# Binding a mixed aromatic and charged surface on a fungal cleavage and polyadenylation factor

The site on fungal cleavage and polyadenylation specificity factor subunit 5 posed a problem of mixed chemistry. Aromatic and aliphatic side chains lay among charged groups and loop backbone, so a binder had to cover nonpolar surface without stranding polar atoms. The starting point was a helical minibinder of 66 residues.

Target sequence: MSNTISLQPLSNFTFSTKESQPEEDPSVAARLQRLTNDYDAKGMRRTVEGVLVVHDHGHPHILMLQIANAFFKLPGHYLSPGEDESLGLKRRLDIQLTMDVNENTLPPGVSASGLSGASLGTDSFDLGGGDWEVGDCLGTWWRPNYETYMYPYTPPHVTKPKECKKLYLIHMPERKVLAVPKNMKLLAIPLFELYDNTARYGPQLAALVTALSKYDFVYL

Starting binder sequence: SLEEIRENLLEMIDATRKMRVIVDRPEMWKKYPGEAEKLSKILQKASLIIEEIKWLYIKIVEEENQ

Predicted starting complex, target first:
């Protein structure tokens, strides 16, 4: 079994702009209340994020979203209860990084609000999976309470973690148009920039360099 | 400047993360259980305050980019 990964060149991808996604919450206090209510009703949140790896002239890069010229994150989102992680991730990547789906382009009787994860099952309107291929899990992180900090393991004193986040390698298609919400930037961050750089990227993203070290890259 | 706010906000987030790791160490709870509990609650409050600052910072940057 080979740990060989073929990386598409960054130049194979085209970037366009789309409207910002609506905020789920109007305030930090409202977000905290919603997270608390969701945990009480549904238990631990499961979140999946995609690690989109490309290269620029033989240098591996990860495609990341940046908010407010400061905060980096991976594309992805939390899942519905019982939703398959791989298929759910493909659906979220399509929602987040492809051109907007609006009421004028949807089949009759289908609303944009019902397109999260597992809400559809029809073959006539393919919003899930696209041409994404989900690879290995590169990291698992647990949120011990309603703070932003996450651990790469469950500490002994944390008996009720609020969220489990998994970071999955994504095998990029040969070519793709990536539509980026206008309140964000999509940046190709080289692995050498992430190395030992938790101050700028946080521990989750900085740890990806080590997680990827098991692969042999083929630069296409 | 917004750049100064950004840099200091990132430092605050990183410092708070490092403090959380220290406070959550098992030896901290074994050796200083009362102090560990108090500090943990204070750090939780501090984390929420930092999130408020982050939320406001993001809104300011987004308004300037309109």
């Amino acid at each position: 079994m080979s740990n060989t990964i073929s990386l598409q060149p960054l130049s194979n991808f085209t970037f366009s702009t789309k409207e910002s996604q609506p905020e789920e919450d109007p305030s930090v206090a409202a977000r905290l209340q919603r997270l608390t209510n969701d945990y009480d009703a549904k238990g631990m949140r499961r979140t999946v994020e995609g690690v989109l790896v490309v290269h620029d002239h033989g240098h591996p890069h990860i495609l990341m979203l940046q908010i407010a010229n400061a905060f980096f994150k991976l594309p992805g989102h939390y899942l519905s209860p019982g939703e398959d992680e791989s298929l759910g991730l493909k659906r979220r990547l399509d929602i987040q990084l492809t051109m907007d789906v609006n009421e004028n382009t949807l089949p009759p009787g289908v609303s944009a609000s019902g397109l999260s994860g597992a809400s559809l099952g029809t073959d006539s309107f393919d919003l899930g999976g696209g041409d994404w291929e989900v690879g290995d899990c590169l990291g698992t992180w647990w949120r011990p309470n309603y703070e932003t900090y996450m651990y790469p393991y469950t500490p002994p004193h944390v008996t009720k973690p609020k969220e489990c986040k998994k970071l999955y390698l994504i095998h990029m298609p040969e070519r793709k148009v990536l539509a980026v919400p206008k309140n964000m930037k999509l940046l190709a961050i080289p692995l050498f920039e992430l190395y030992d750089n938790t101050a700028r990227y946080g521990p989750q993203l900085a740890a990806l360099v080590t997680a990827l070290s098991k692969y042999d890259f083929v630069y296409l | 400047s917004l750049e100064e706010i950004r840099e200091n906000l990132l430092e605050m987030i990183d410092a708070t993360r490092k403090m959380r790791v220290i406070v959550d160490r098992p030896e901290m709870w074994k050796k200083y259980p009362g102090e560990a509990e108090k500090l943990s609650k204070i750090l939780q409050k501090a984390s929420l305050i930092i999130e408020e600052i982050k939320w406001l910072y993001i809104k300011i940057v987004e308004e300037e980019n309109q």

All structures and outcomes were computed, with predicted interfaces taking the place of experiments. Each design changed the template, meaning the best binder so far, and was compared with it.

## 1. R6Q and W55F

Binder Arg6 rested on target Ala70, while Trp55 covered the target's Asp25 to Val28 and Arg31. The changes R6Q and W55F were predicted to be tolerated, with no clear gain, and the template was kept. Gln6 still touched Ala70. The smaller Phe55 gave up Asp25 and Arg31 but reached Glu23, which may have compensated.

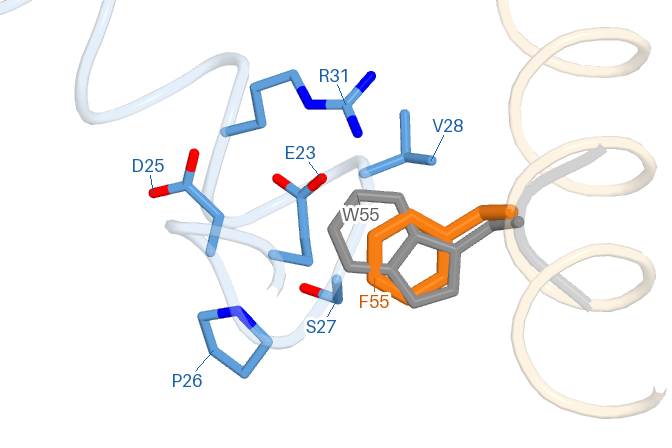
W55F beside target Glu23, Asp25 to Val28 and Arg31, with the old side chain gray, the new one orange and target residues blue. The close-ups each come from a single predicted structure, whose polar contacts are dashed; the discussion ignores those that don't recur across predictions.

## 2. L9H and Y57R

L9H and Y57R altered two binder residues lying against target Phe71. Tyr57 also packed on target Ala68 and hydrogen bonded to its backbone. The modelled interaction got weaker. Both new side chains touched Phe71, but Arg57 lost Ala68 altogether. More polar groups probably made a poorer cover for the phenyl ring.

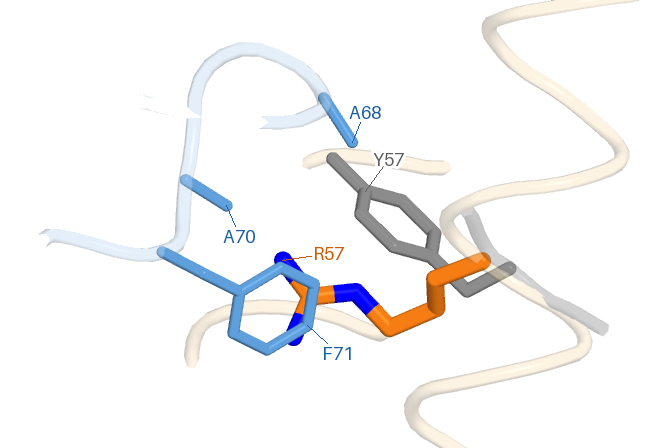
Y57R with target Ala68, Ala70 and Phe71.

## 3. R20M and I60A

Binder Arg20 formed a salt bridge with target Glu147 and packed on Tyr149, whereas Ile60 had no steady contact. Together, R20M and I60A were predicted to strengthen binding, and this design became the template. Met20 kept Tyr149 and gained a backbone hydrogen bond to target Tyr151, while Ala60 made no lasting contact. Binder Val21, Asp24 and Pro26 newly met target Tyr151, Pro155 and Pro156, respectively. A closer fit to this loop seemed to outweigh the lost salt bridge.

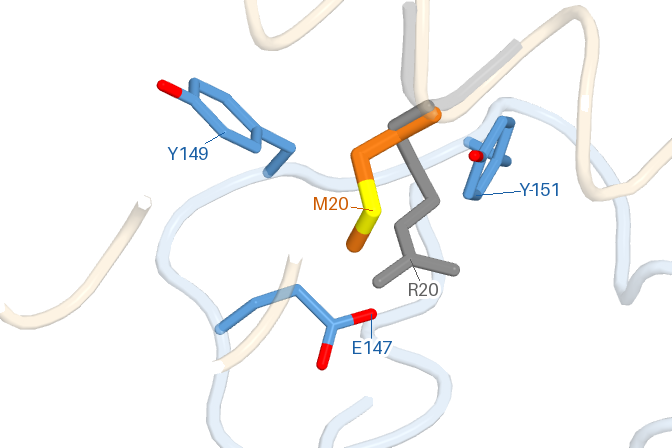
R20M with target Glu147, Tyr149 and Tyr151.

## 4. I13T and D14S

I13T and D14S replaced binder Ile13, which leaned on target Phe71, and Asp14, which only grazed Thr198 and Ala199. The predicted effect was strongly negative. Thr13 left Phe71 for packing and a backbone hydrogen bond with target Tyr149, and Ser14 held no steady contact. The new bond may have been a poor exchange for hydrophobic cover.

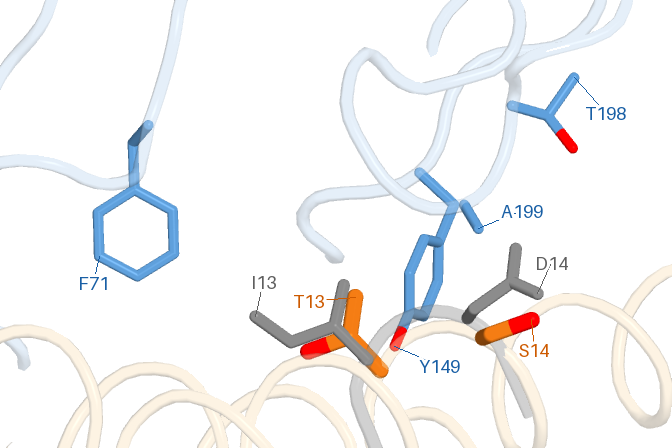
I13T and D14S with target Phe71, Tyr149, Thr198 and Ala199.

## 5. L9I and R17L

In the template, Leu9 touched target Phe71 and Arg17 lay against target Tyr149 and Pro203. L9I with R17L was predicted to weaken binding. Both replacements kept those partners, but binder Met20 and Val21 lost their contacts with target Tyr151, and binder Pro26 left Pro156. The differently shaped side chains perhaps shifted the first helix.

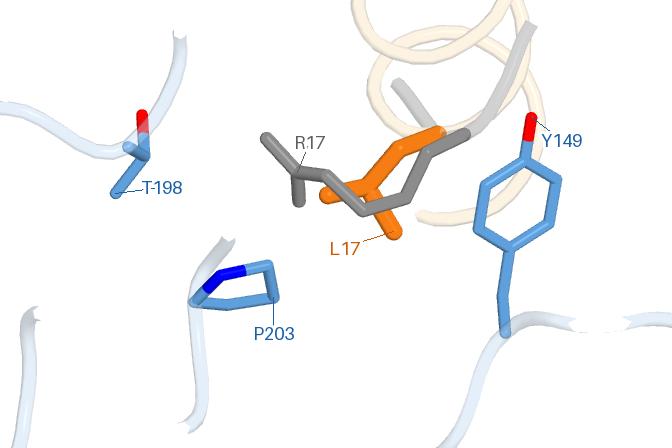
R17L with target Tyr149, Thr198 and Pro203.

## 6. W29L and K54L

The changes W29L and K54L removed a binder indole from target His157 and a lysine from target Phe71. They were predicted to be severely damaging. The binder could not be placed reliably, so its new contacts were unknown. Leucine may have lacked the area of tryptophan or the reach of lysine, but this remained conjecture.

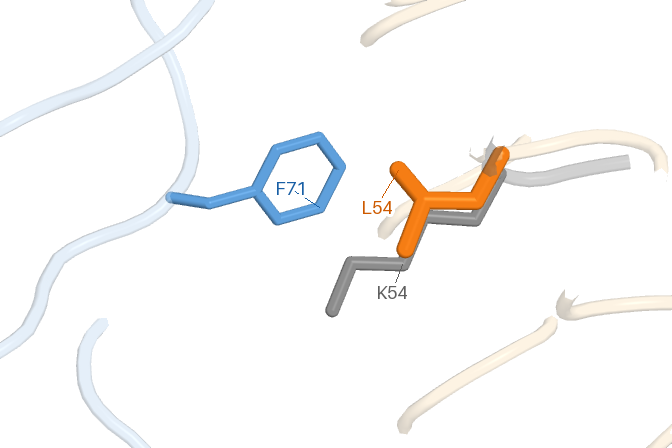
K54L with target Phe71.

## 7. I50A and E51Y

Binder Ile50 had no stable partner on the target. Its neighbour Glu51 packed on target Val28 and Thr148 and paired with Arg31. With I50A and E51Y, the modelled interaction weakened. Tyr51 retained these partners, but a hydrogen bond replaced the salt bridge, and binder Trp55 lost target Pro26. The missing charge could have mattered, as could poorer internal packing around Ala50.

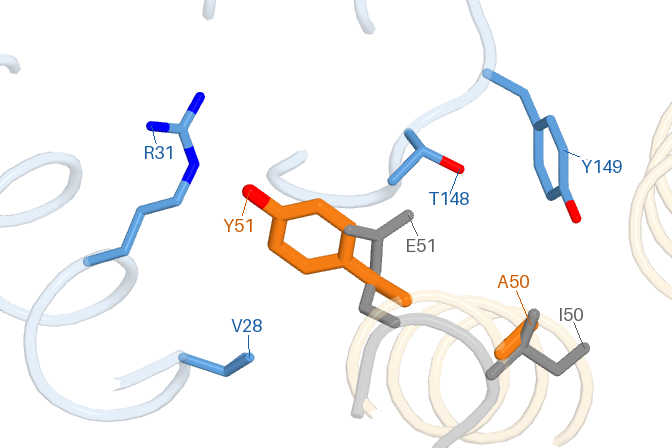
E51Y and I50A with target Val28, Arg31, Thr148 and Tyr149.

## 8. E51I and Y57L

E51I and Y57L put aliphatic side chains in place of binder Glu51, the partner of target Arg31, and Tyr57, which spanned target Ala68 and Phe71. Predicted binding weakened sharply. Ile51 packed on Val28 and Thr148 without a salt bridge, and Leu57 had no steady contact. Hydrophobicity alone apparently could not replace the polar interactions and reach of the originals.

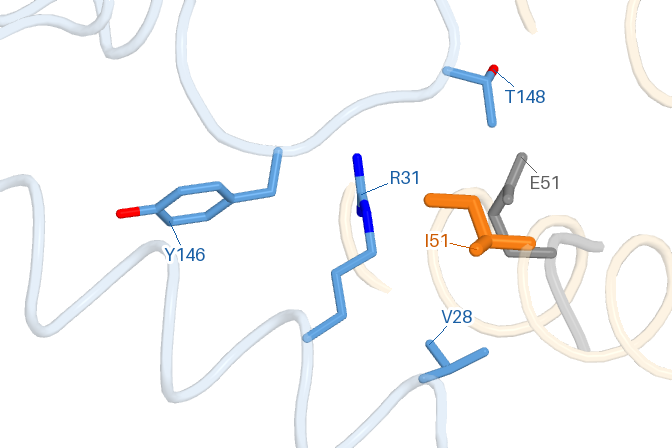
E51I with target Val28, Arg31, Tyr146 and Thr148.

## 9. E52D and I58P

Binder Glu52 touched target Val28, and Ile58 sat against target Ile67, Ala68 and Phe71. The predicted effect of E52D and I58P was large and negative. Asp52 scarcely reached Val28. Pro58 kept its neighbours, but binder Tyr57 lost its hydrogen bond to Ala68. Proline, which has no amide hydrogen, probably distorted the third helix.

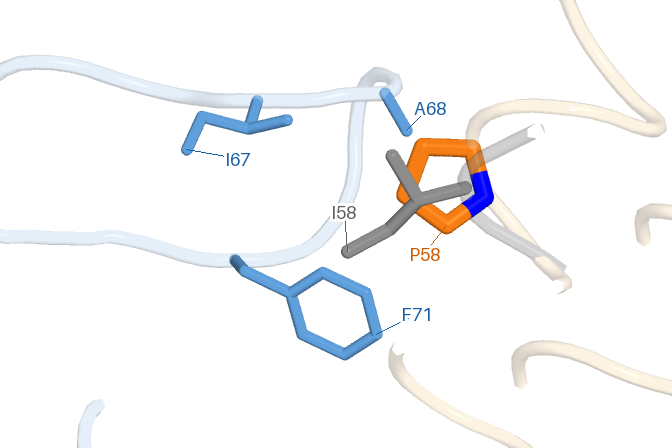
I58P with target Ile67, Ala68 and Phe71.

## 10. L10N and L48G

L10N and L48G affected binder Leu10, on target Phe71, and Leu48, in light contact with target Val28 and Leu32. The modelled interaction got much weaker. Asn10 merely brushed Phe71 and Ala199, and Gly48 hardly touched target Glu147. Both changes removed nonpolar surface, and glycine may also have destabilized its helix.

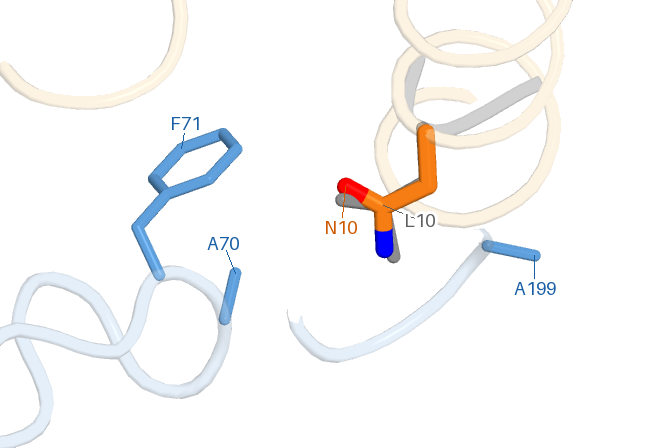
L10N with target Ala70, Phe71 and Ala199.

## 11. L10F and V21A

Binder Leu10 and Val21 packed on target Phe71 and Tyr151, respectively. L10F with V21A was predicted to be advantageous, and both changes entered the template. Phe10 extended across target Ala70, Phe71 and Arg200, and binder Glu7 gained a salt bridge to that arginine. Ala21 made a backbone hydrogen bond to Tyr151. A broader ring at one patch and less bulk at the other plausibly improved the fit, although their shares could not be separated.

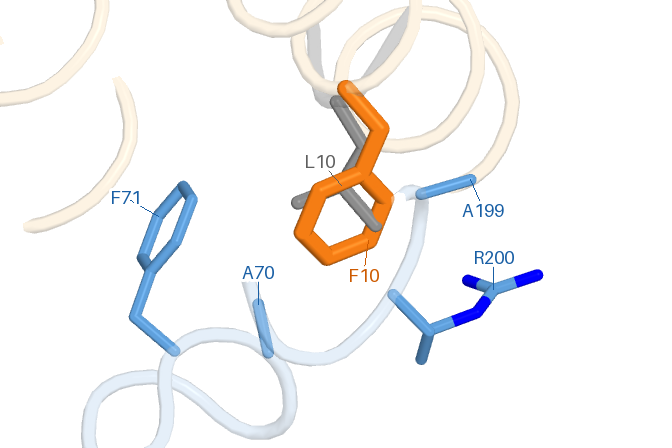
L10F with target Ala70, Phe71, Ala199 and Arg200.

## 12. D14N and Y57E

D14N altered a binder residue at the fringe of target Thr198 and Ala199, while Y57E replaced the ring engaging target Ala68 and Phe71. The pair was predicted to weaken binding greatly. Asn14 stayed peripheral, and Glu57 kept only Phe71. The salt bridge from binder Glu7 to target Arg200 also disappeared. Losing Ala68 and placing a carboxylate beside a nonpolar ring offered the likeliest explanation.

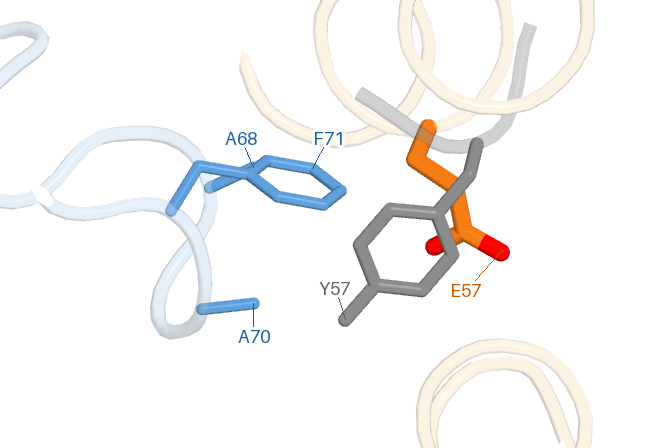
Y57E with target Ala68, Ala70 and Phe71.

## 13. R17K and E51K

R17K conserved the charge of binder Arg17, which lay on target Tyr149 and Pro203. E51K reversed that of Glu51, still paired with target Arg31. The predicted effect was negative. Lys51 found a new salt bridge with target Glu147, but Lys17 lost Pro203, and binder Glu7 and Phe10 lost target Arg200. Loosening along the first helix may have outweighed the new pairing.

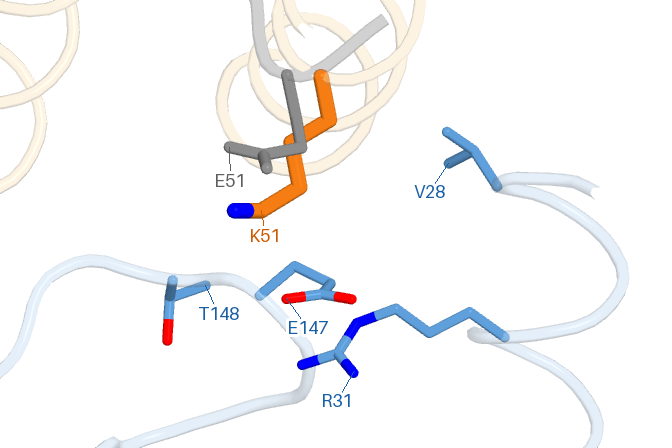
E51K with target Val28, Arg31, Glu147 and Thr148.

## 14. M20A and E51K

Here E51K was combined with M20A. In the template, Glu51 paired with target Arg31, while Met20 touched target Glu147 and made a backbone hydrogen bond to Tyr151. The modelled interaction got stronger, and the design became the template. Ala20 preserved the backbone bond, and Lys51 again paired with Glu147. Binder Thr16 gained a hydrogen bond to target Tyr149, as did binder Gln44 to the backbone of Tyr146. Trimming residue 20 may have freed room around Glu147. The contrast with design 13 suggested that the outcome depended on the change accompanying Lys51.

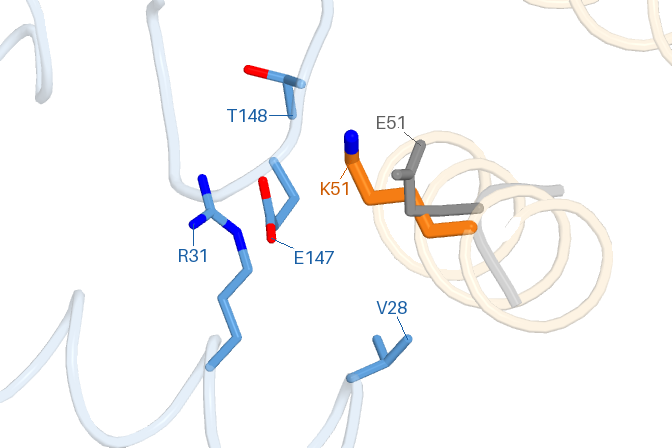
E51K with target Val28, Arg31, Glu147 and Thr148.

## 15. P26K and L48G

Binder Pro26 rested on target Pro156, and Leu48 now packed on target Leu32 and Glu147. P26K and L48G were predicted to be highly damaging. Lys26 kept Pro156, but Gly48 lost Leu32 and made only glancing contacts. Binder Gln44 also lost its bond to target Tyr146. As in design 10, glycine probably cost both packing and helix stability.

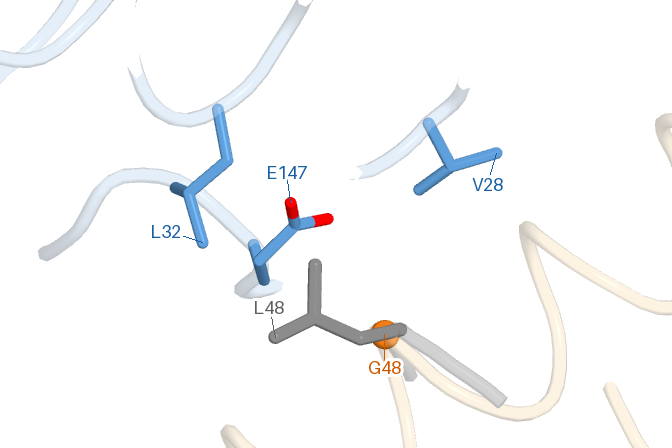
L48G with target Val28, Leu32 and Glu147.

## 16. L9M and E62K

L9M changed a binder contact with target Phe71, and E62K reversed a charge lying near the similarly acidic target Glu23. The modelled interaction became far weaker. Met9 still touched Phe71, Lys62 found no steady partner, and binder Glu7 and Phe10 lost target Arg200. The local contacts did not explain so large an effect.

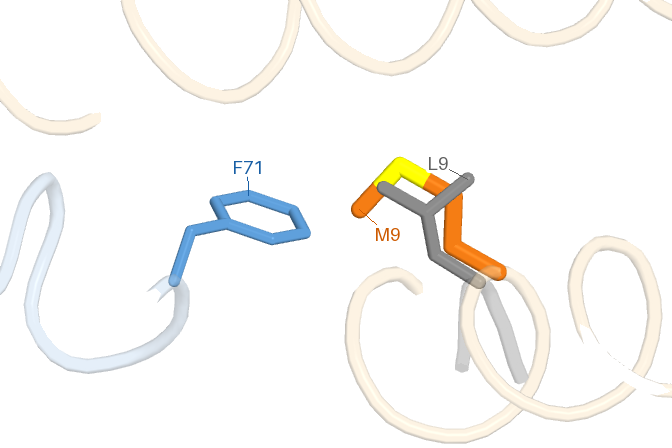
L9M with target Phe71.

## What the predictions favored

Design 14 was the best overall, carrying L10F, R20A, V21A, E51K and I60A relative to the start. Its predicted binding was far stronger than that of the starting binder, and its interface was modelled with confidence.

Final binder sequence: SLEEIRENLFEMIDATRKMAAIVDRPEMWKKYPGEAEKLSKILQKASLIIKEIKWLYIKAVEEENQ

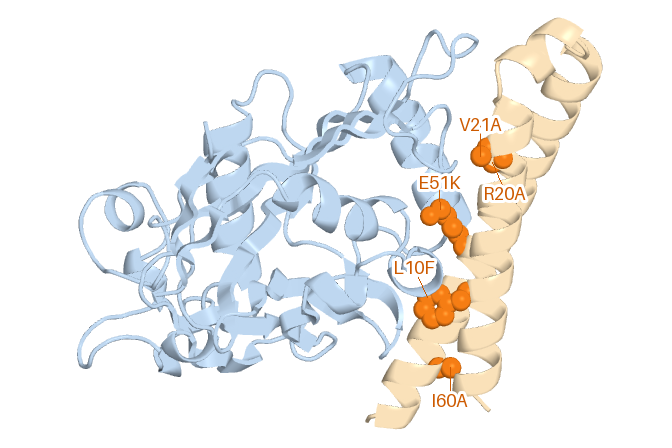
The final complex, with the target pale blue, the binder pale orange and side chains that differ from the start as orange spheres.

Because changes came in pairs, the preferences of individual positions remained inferences. The predictions favored close packing around target Phe71, supplied by binder Leu9, Phe10, Ile58 and the long chain of Lys54. Binder Tyr57 added a ring and a hydrogen bond to the backbone of target Ala68, and every design replacing it fared worse.

Along the target loop from Tyr146 to His157, the predictions favored small binder residues at 20 and 21, with backbone hydrogen bonds to Tyr151. These were flanked by binder Arg17 on Tyr149, and by binder Asp24 and Trp29 at His157. Binder Leu48 covered target Leu32. The preferred charge pairs joined binder Glu7 to target Arg200 and, alongside Ala20, binder Lys51 to target Glu147.

The changes to avoid, on these predictions, were more polar replacements for the hydrophobic residues around target Phe71, neutral side chains at binder position 51, and glycine or proline within the third helix. Even conservative changes at binder positions 9, 14 and 17 appeared only in designs with weaker predicted binding.